Researcher: The site on this Anthozoa Ragulator complex protein LAMTOR4 homolog mixes acidic and amide side chains with greasy ones. How does an antibody cover such a surface while making up for the water its polar groups lose?

The target is: MAGSTYGLDKIAGVQGYLVVNPDGAVLASSGDLENDEKTAGVIVDMLQTASMIPLSGDSSHSLKRLSVHFGNFVLMATVTNQRIFIVKRPTTETE

The starting Fv is: VH: EVQLVQSGAEVKKPGASVKVSCKASGYTISLYATYWVRQAPGQGLEWIGEINKFYGYINFNEKFKSRATLTVDTSTSTAYLELSSLRSEDTAVYYCARMGRPFYWGQGTLVTVSS VL: DIQMTQSPSSLSASVGDRVTITCKASQNVGGALAWFQQKPGKAPKGLIRSAKILLSGVPSRFSGSGSGTDFTLTISSLQPEDFATYYCQQSFDYPYTFGQGTKVEIK

Here is the predicted structure of the unmutated complex.
């Protein structure tokens, strides 16, 4: 239900999703990621750790996307509109 | 351990400004949103706004937007709420909080606005 | 703004009672709902996040349910330390808003 607000339930191949606010609260979830607070927390922590990557002087550029690749699936996190969208989908044959 | 320690109580006249501080320890303040919430005597909780240095945004309840300023000083690990053009109805306990997993709240700062 | 309406505004209960507090949102907030407990003179304390997730250190007698517009906080067996005011809060859309509170008193 909540995924229909963001169009996440219409993405082909989606096995599950999370919508998370920047503080780590799960705003919406579905499928394999239904109420998966642990995955949400780990992804949020990874995004925060990635902020420590030394960037040349221009702080206006922020992290937009993080992909975590497992054997048979990928977790793709996208940061937009002060929300974090995490989608679980199968690994493609071509990668 | 995570702690949020706020500045002491303030007594102000109508039309003045107040600046409440919120010192964070036990975490990196720039990685989390700091929320500001107030509670008038005998009343419920009212969200004022938030500042998130990590994602680079500030959001306000529109009620306060023209009078409130939120800042964070990363070198002192301190968040600030400044509220100007005070009125008697601004009398309240002001809280800072880090929301999420888990929730941490400051002890509150009583601001009294009276003539 | 999204209005959060709690029911009841107050209730009296005995130790051991099952207590249910409801929170209704004026529009769909998904699962973006938290519950807080507040005792007089103290800052609020988080109980539940994401509608259903019990925070660390919160007794298991507390539980949350619901999604969308209708949410419930349940205390399965009320204890003396549970007499407090309870607030729900939505974090789906700005401004974030709280319910008006539900005061739980000893009968």
């Amino acid at each position: 239900m909540a995924g229909s607000t963001y169009g996440l339930d219409k993405i082909a191949g989606v096995q599950g999703y999370l919508v998370v606010n920047p503080d780590g609260a799960v705003l919406a979830s579905s499928g394999d990621l239904e109420n998966d607070e642990k995955t949400a927390g780990v992804i949020v922590d990874m995004l925060q750790t990635a902020s420590m990557i030394p960037l040349s002087g221009d702080s206006s550029h922020s992290l937009k996307r993080l992909s975590v690749h497992f054997g048979n699936f990928v977790l793709m996190a996208t940061v937009t509109n002060q929300r974090i969208f995490i989608v679980k989908r199968p690994t493609t044959e071509t990668e | 351990e995570v702690q949020l320690v706020q500045s002491g109580a303030e007594v102000k006249k109508p039309g003045a400004s107040v600046k409440v501080s919120c010192k964070a320890s036990g975490y990196t303040i720039s990685l989390y949103a700091t929320y500001w919430v107030r509670q008038a005597p005998g009343q419920g909780l009212e969200w004022i706004g938030e500042i998130n240095k990590f994602y680079g945004y500030i959001n306000f309840n529109e009620k306060f937007k023209s009078r409130a300023t939120l800042t964070v000083d990363t070198s002192t690990s301190t968040a600030y709420l400044e509220l100007s053009s005070l009125r008697s109805e601004d009398t309240a306990v002001y809280y800072c909080a880090r929301m999420g997993r888990p929730f941490y709240w400051g002890q509150g700062t009583l601001v009294t606005v009276s003539s | 703004d999204i209005q959060m309406t709690q029911s009841p505004s107050s209730l009296s209960a005995s130790v051991g009672d099952r207590v249910t507090i409801t929170c209704k949102a004026s529009q769909n907030v998904g699962g973006a709902l938290a519950w807080f407990q507040q005792k007089p003179g103290k800052a609020p304390k988080g109980l539940i996040r994401s509608a259903k997730i019990l925070l660390s250190g919160v007794p298991s007698r507390f539980s949350g349910s619901g999604s969308g517009t209708d949410f419930t906080l349940t205390i399965s067996s009320l204890q003396p330390e549970d007499f407090a005011t309870y607030y729900c809060q939505q974090s789906f859309d700005y401004p974030y808003t709280f319910g008006q509170g539900t005061k739980v008193e000893i009968k």

Modeller: All structures and outcomes here are computed, and no binding is measured. H: and L: mark the binder's heavy and light chains, numbered sequentially rather than by an antibody scheme. Residues without a prefix belong to the target.

Researcher: The first trial puts isoleucine in place of L:Ala32, in CDR-L1. What happens?

Modeller: Computed binding goes down. Alanine rests against Leu27, and with isoleucine there is no reliable predicted complex. There may be too little room for a branched side chain. The starting design remains the current lead.

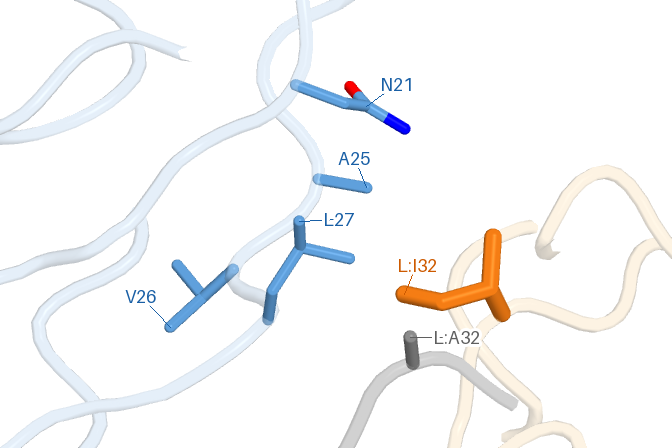
Isoleucine (orange) in place of L:Ala32 (gray), with target Ala25, Val26 and Leu27 in blue. Each close-up shows one of several predicted models, with close polar atoms joined by dashes; only those that persist from model to model count as bonds in the text.

Researcher: What about glutamate in place of H:Tyr57, in CDR-H2, with isoleucine in place of framework residue L:Arg49?

Modeller: That is expected to be a weaker binder, so neither swap stays. The tyrosine lies against Pro22 and Gln82, and the arginine forms a salt bridge with Glu37. The variant's placement is uncertain, and losing either the ring or the positive charge could be responsible.

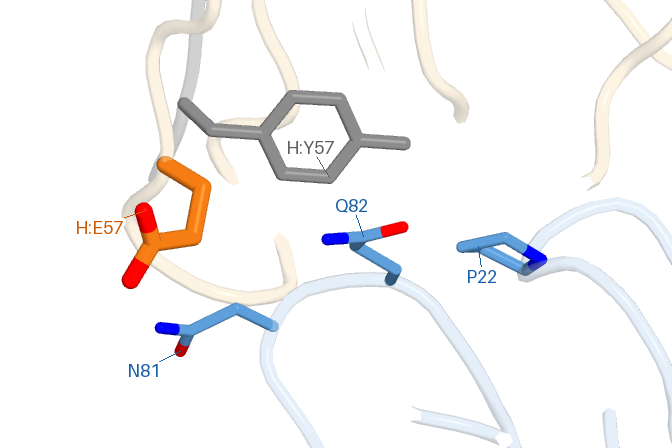
Glutamate in place of H:Tyr57, with target Pro22, Asn81 and Gln82.

Researcher: And leucine in place of L:Gly31, in CDR-L1?

Modeller: Computed binding goes up. Glycine only grazes Val26 and Leu27, whereas leucine settles against Val26 and Asn35. The added side chain probably buries surface that glycine leaves open. This becomes the current lead.

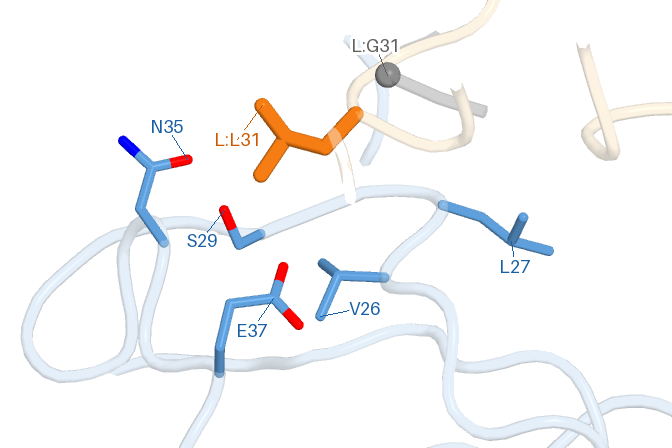
Leucine in place of L:Gly31, with target Val26, Leu27 and Asn35.

Researcher: How does arginine in place of H:Met99, in CDR-H3, fare?

Modeller: Computed binding is about level, and the swap is set aside. Methionine hardly reaches Asp23, while arginine makes a salt bridge with it. Elsewhere, H:Leu31 loses its backbone hydrogen bond to Gln48, which may offset the gain.

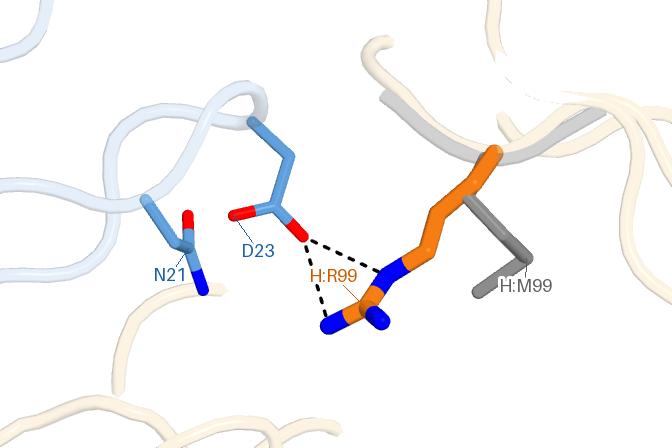
Arginine in place of H:Met99, with target Asn21 and Asp23 and the old binder overlaid on the new pose.

Researcher: Take asparagine in place of H:Gly100, threonine in place of L:Ile53, aspartate in place of L:Ser91 and methionine in place of L:Phe92.

Modeller: Together they leave computed binding much the same. The CDR-H3 asparagine leans on Asp23 and Ala25, where glycine has little contact. The CDR-L2 threonine adds a hydrogen bond to Glu37. In CDR-L3, aspartate gains one to Asn21, while methionine gives up phenylalanine's packing with Leu27. The new polar contacts may only repay the cost of displacing water. The current lead stands.

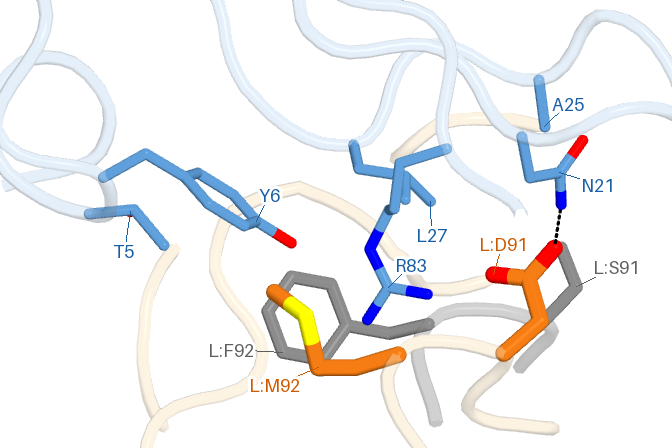
Methionine in place of L:Phe92 and aspartate in place of L:Ser91, with target Asn21, Leu27 and Arg83.

Researcher: What does tyrosine in place of L:Phe92 do alone?

Modeller: Computed binding hardly moves, so phenylalanine stays. Packing with Leu27 is lost, but the hydrogen bond to Arg83 persists. It comes from the binder's backbone, which may explain the tolerance for different side chains.

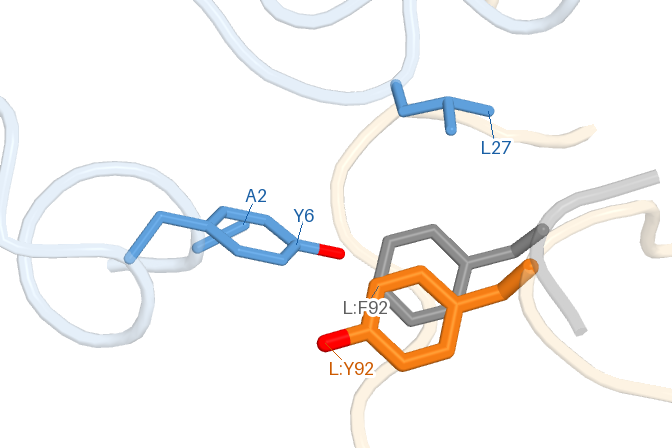
Tyrosine in place of L:Phe92, with target Ala2, Tyr6 and Leu27.

Researcher: And lysine in place of H:Arg101, in CDR-H3?

Modeller: A weaker binder is expected, and arginine is kept. It lies against Gly41, hydrogen bonds to that residue's backbone and forms a salt bridge with Asp45. Lysine pairs with Glu37 instead. Charge alone seems insufficient, perhaps because arginine's flat guanidinium group can serve several partners at once.

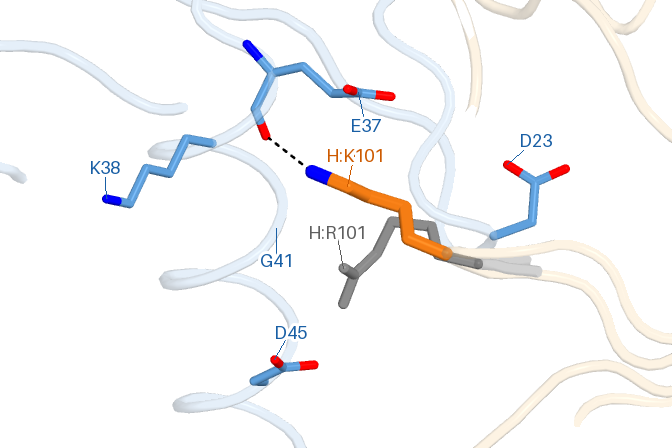
Lysine in place of H:Arg101, with target Glu37, Gly41 and Asp45.

Researcher: How about serine in place of H:Arg101?

Modeller: Computed binding goes down sharply, and the swap is dropped. No dependable pose emerges, but a short, neutral side chain presumably cannot span Gly41 and Asp45.

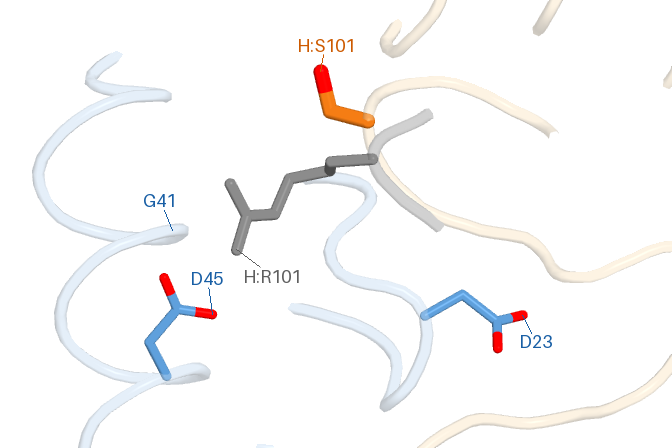
Serine in place of H:Arg101, with target Asp23, Gly41 and Asp45.

Researcher: The next trial has tyrosine in place of H:Leu31, leucine in place of H:Tyr32, isoleucine in place of H:Tyr57 and phenylalanine in place of L:Tyr96.

Modeller: This is expected to be a much weaker binder and goes no further. In the current lead's CDR-H1, H:Leu31 engages Gln48 and Met52, while H:Tyr32 brushes Gln48. H:Tyr57 covers Pro22 and Gln82, and L:Tyr96 skims Asn21. The variant cannot be placed reliably, so the contacts single out no cause.

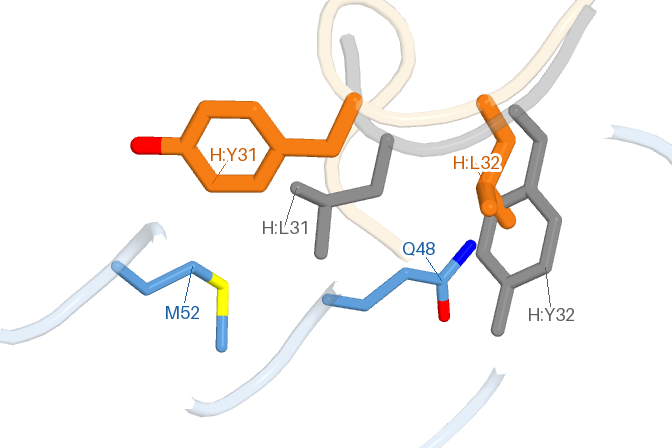
Tyrosine in place of H:Leu31 and leucine in place of H:Tyr32, overlaid on the earlier pose, with target Gln48 and Met52.

Researcher: Consider threonine in place of H:Leu31, tryptophan in place of H:Tyr32, isoleucine in place of L:Val29 and tyrosine in place of L:Phe92.

Modeller: Computed binding holds roughly steady. Threonine loses the bond to Gln48 and the packing with Met52, while the broad tryptophan ring reaches Asp23 and Gln48. Isoleucine scarcely meets Leu27, and tyrosine trades Leu27 for Met1. Gains and losses plausibly cancel, and none is carried forward.

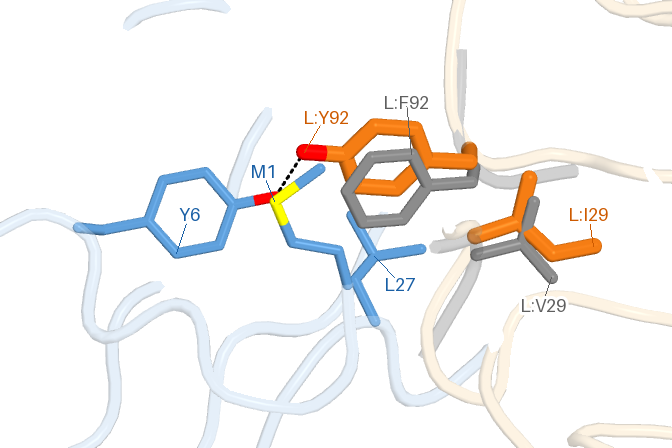
Tyrosine in place of L:Phe92 and isoleucine in place of L:Val29, with target Met1, Tyr6 and Leu27.

Researcher: What of arginine in place of H:Phe54, in CDR-H2, with glycine in place of L:Leu31?

Modeller: With that pair, computed binding goes down, so the current lead holds. Arginine keeps phenylalanine's contact with Gln48 and hydrogen bonds to the Val44 backbone, but leaves Ser51. Glycine surrenders the packing against Val26 and Asn35. Hydrogen bonds from H:Leu31 to Gln48, and from H:Asn59 and L:Tyr94 to Gln82, also disappear. Undoing the earlier leucine swap probably contributes.

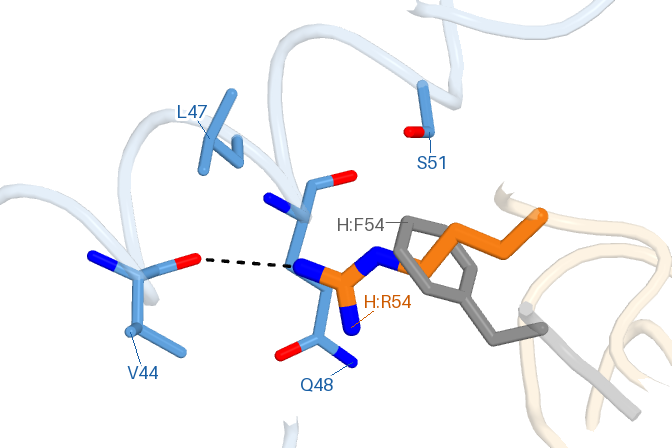
Arginine in place of H:Phe54, with target Val44, Gln48 and Ser51.

Researcher: And tyrosine in place of H:Arg101, with phenylalanine in place of L:Ala32?

Modeller: The variant is expected to be a far weaker binder and is discarded. Its pose is unresolved, but tyrosine cannot form the Asp45 salt bridge, and phenylalanine may crowd Val26 and Leu27. Both ideas fit the single swaps at these positions.

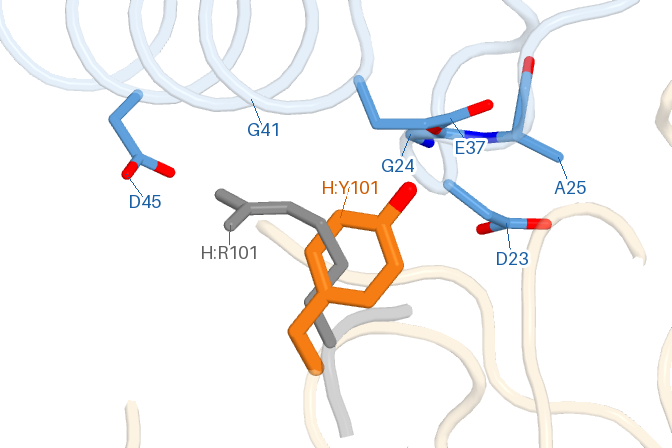
Tyrosine in place of H:Arg101, overlaid on the earlier pose, with target Asp23, Gly41 and Asp45.

Researcher: What follows from threonine in place of L:Leu31 and asparagine in place of L:Arg49?

Modeller: Computed binding goes down, and both are left behind. Threonine only skirts Val26, Leu27 and Ala28, without leucine's fit against Val26 and Asn35. The shorter, uncharged asparagine loses the Glu37 salt bridge. Either loss could matter.

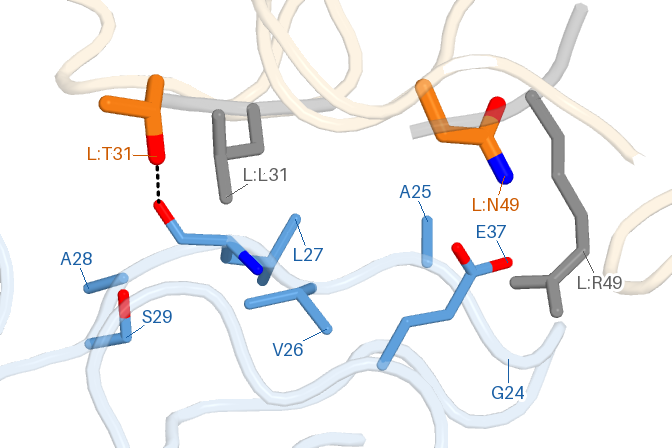
Threonine in place of L:Leu31 and asparagine in place of L:Arg49, with target Val26, Leu27 and Glu37.

Researcher: Now take leucine in place of H:Ala33, isoleucine in place of both H:Tyr55 and H:Arg101, and leucine in place of L:Ser91.

Modeller: Computed binding goes down steeply, leaving the current lead unchanged. The alanine and serine have only faint contacts, whereas H:Tyr55 in CDR-H2 rests on Pro22 and Val79. The variant has no trustworthy pose. Losing the arginine might suffice, though this trial cannot separate the swaps.

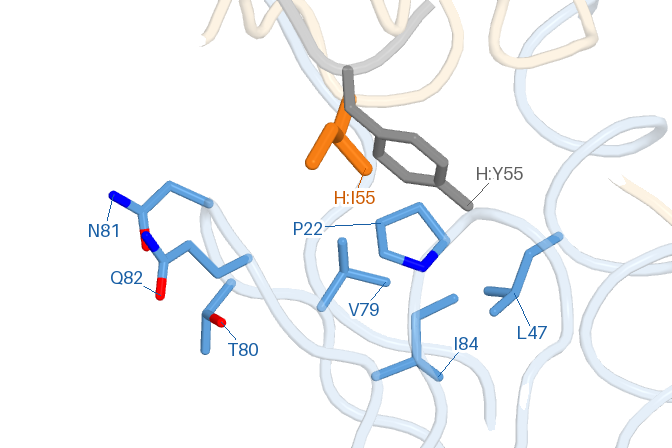
Isoleucine in place of H:Tyr55, with target Pro22, Leu47 and Val79.

Researcher: What about leucine in place of H:Phe54, arginine in place of H:Met99, histidine in place of H:Phe103 and tyrosine in place of L:Phe92?

Modeller: This is expected to be a much stronger binder, and it becomes the current lead. In CDR-H3, arginine forms a salt bridge with Asp23, and histidine hydrogen bonds to the same aspartate from a position with no steady contact before. Leucine preserves packing with Gln48 and Ser51, and tyrosine keeps the Leu27 and Arg83 contacts. L:Tyr94 loses its hydrogen bond to Gln82.

The arginine and tyrosine swaps each change little alone. Arginine and histidine may satisfy the carboxylate better together, but neither histidine nor leucine is tested separately, so the credit belongs to the set.

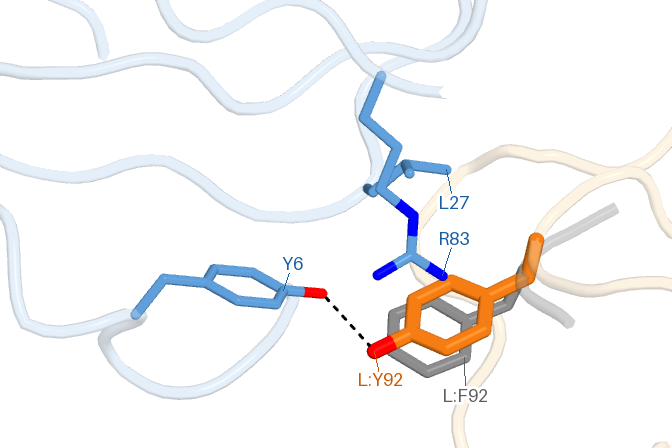
Tyrosine in place of L:Phe92, with target Tyr6, Leu27 and Arg83.

Researcher: And threonine in place of L:Tyr94, with leucine in place of L:Tyr96, both in CDR-L3?

Modeller: Computed binding goes up, and both swaps join the current lead. L:Tyr94 leans on Gln82 and L:Tyr96 grazes Asn21, while neither replacement contacts the target steadily. Elsewhere, H:Gly100 gains a backbone hydrogen bond to Asp23 and H:Arg101 closes against that residue, though H:Tyr55 leaves Pro22. The benefit looks indirect: smaller side chains may let CDR-H3 settle around Asp23.

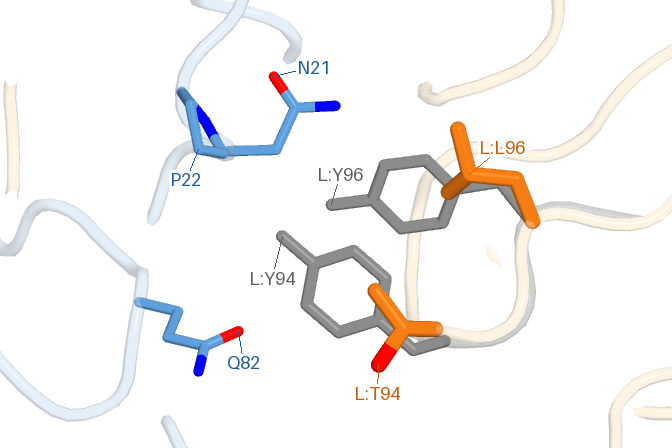
Threonine in place of L:Tyr94 and leucine in place of L:Tyr96, with target Asn21, Pro22 and Gln82.

Researcher: Which design is best overall?

Modeller: That one, carrying H:Leu54, H:Arg99, H:His103, L:Leu31, L:Tyr92, L:Thr94 and L:Leu96. Its interface is confidently predicted, and it is expected to be a far stronger binder than the start.

Its sequence is: VH: EVQLVQSGAEVKKPGASVKVSCKASGYTISLYATYWVRQAPGQGLEWIGEINKLYGYINFNEKFKSRATLTVDTSTSTAYLELSSLRSEDTAVYYCARRGRPHYWGQGTLVTVSS VL: DIQMTQSPSSLSASVGDRVTITCKASQNVGLALAWFQQKPGKAPKGLIRSAKILLSGVPSRFSGSGSGTDFTLTISSLQPEDFATYYCQQSYDTPLTFGQGTKVEIK

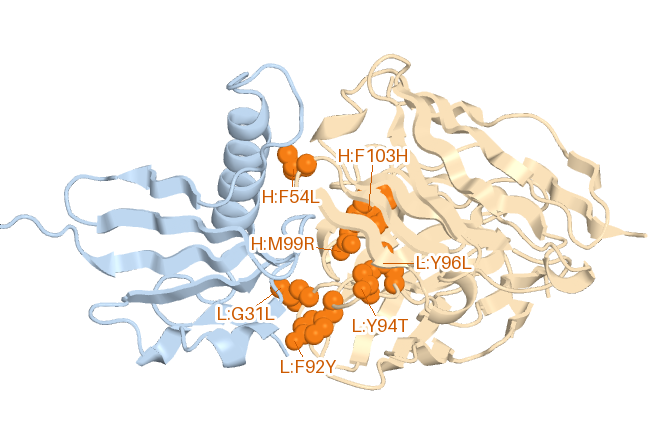
The whole final complex, with the target pale blue, the binder pale orange and side chains that differ from the start as orange spheres.

Researcher: So what does this target want from a binder?

Modeller: The predictions favor a CDR-H3 that answers its acids. That means arginine at H:101 for Asp45, and hydrogen bond donors around Asp23 from H:Arg99, H:His103 and the H:Gly100 backbone. In CDR-L1 they favor leucine at L:31 beside Val26, and a small residue at L:32. Position L:92 accepts phenylalanine, tyrosine or, in combination, methionine, with its backbone bonding to Arg83. Smaller side chains at L:94 and L:96 are favored as a pair.

They argue against replacing H:Arg101, even with lysine, enlarging L:Ala32 or shrinking L:Leu31. Keeping H:Tyr55 on Val79, H:Tyr57 on Gln82 and arginine at L:49 also looks prudent, though that evidence comes only from combined swaps.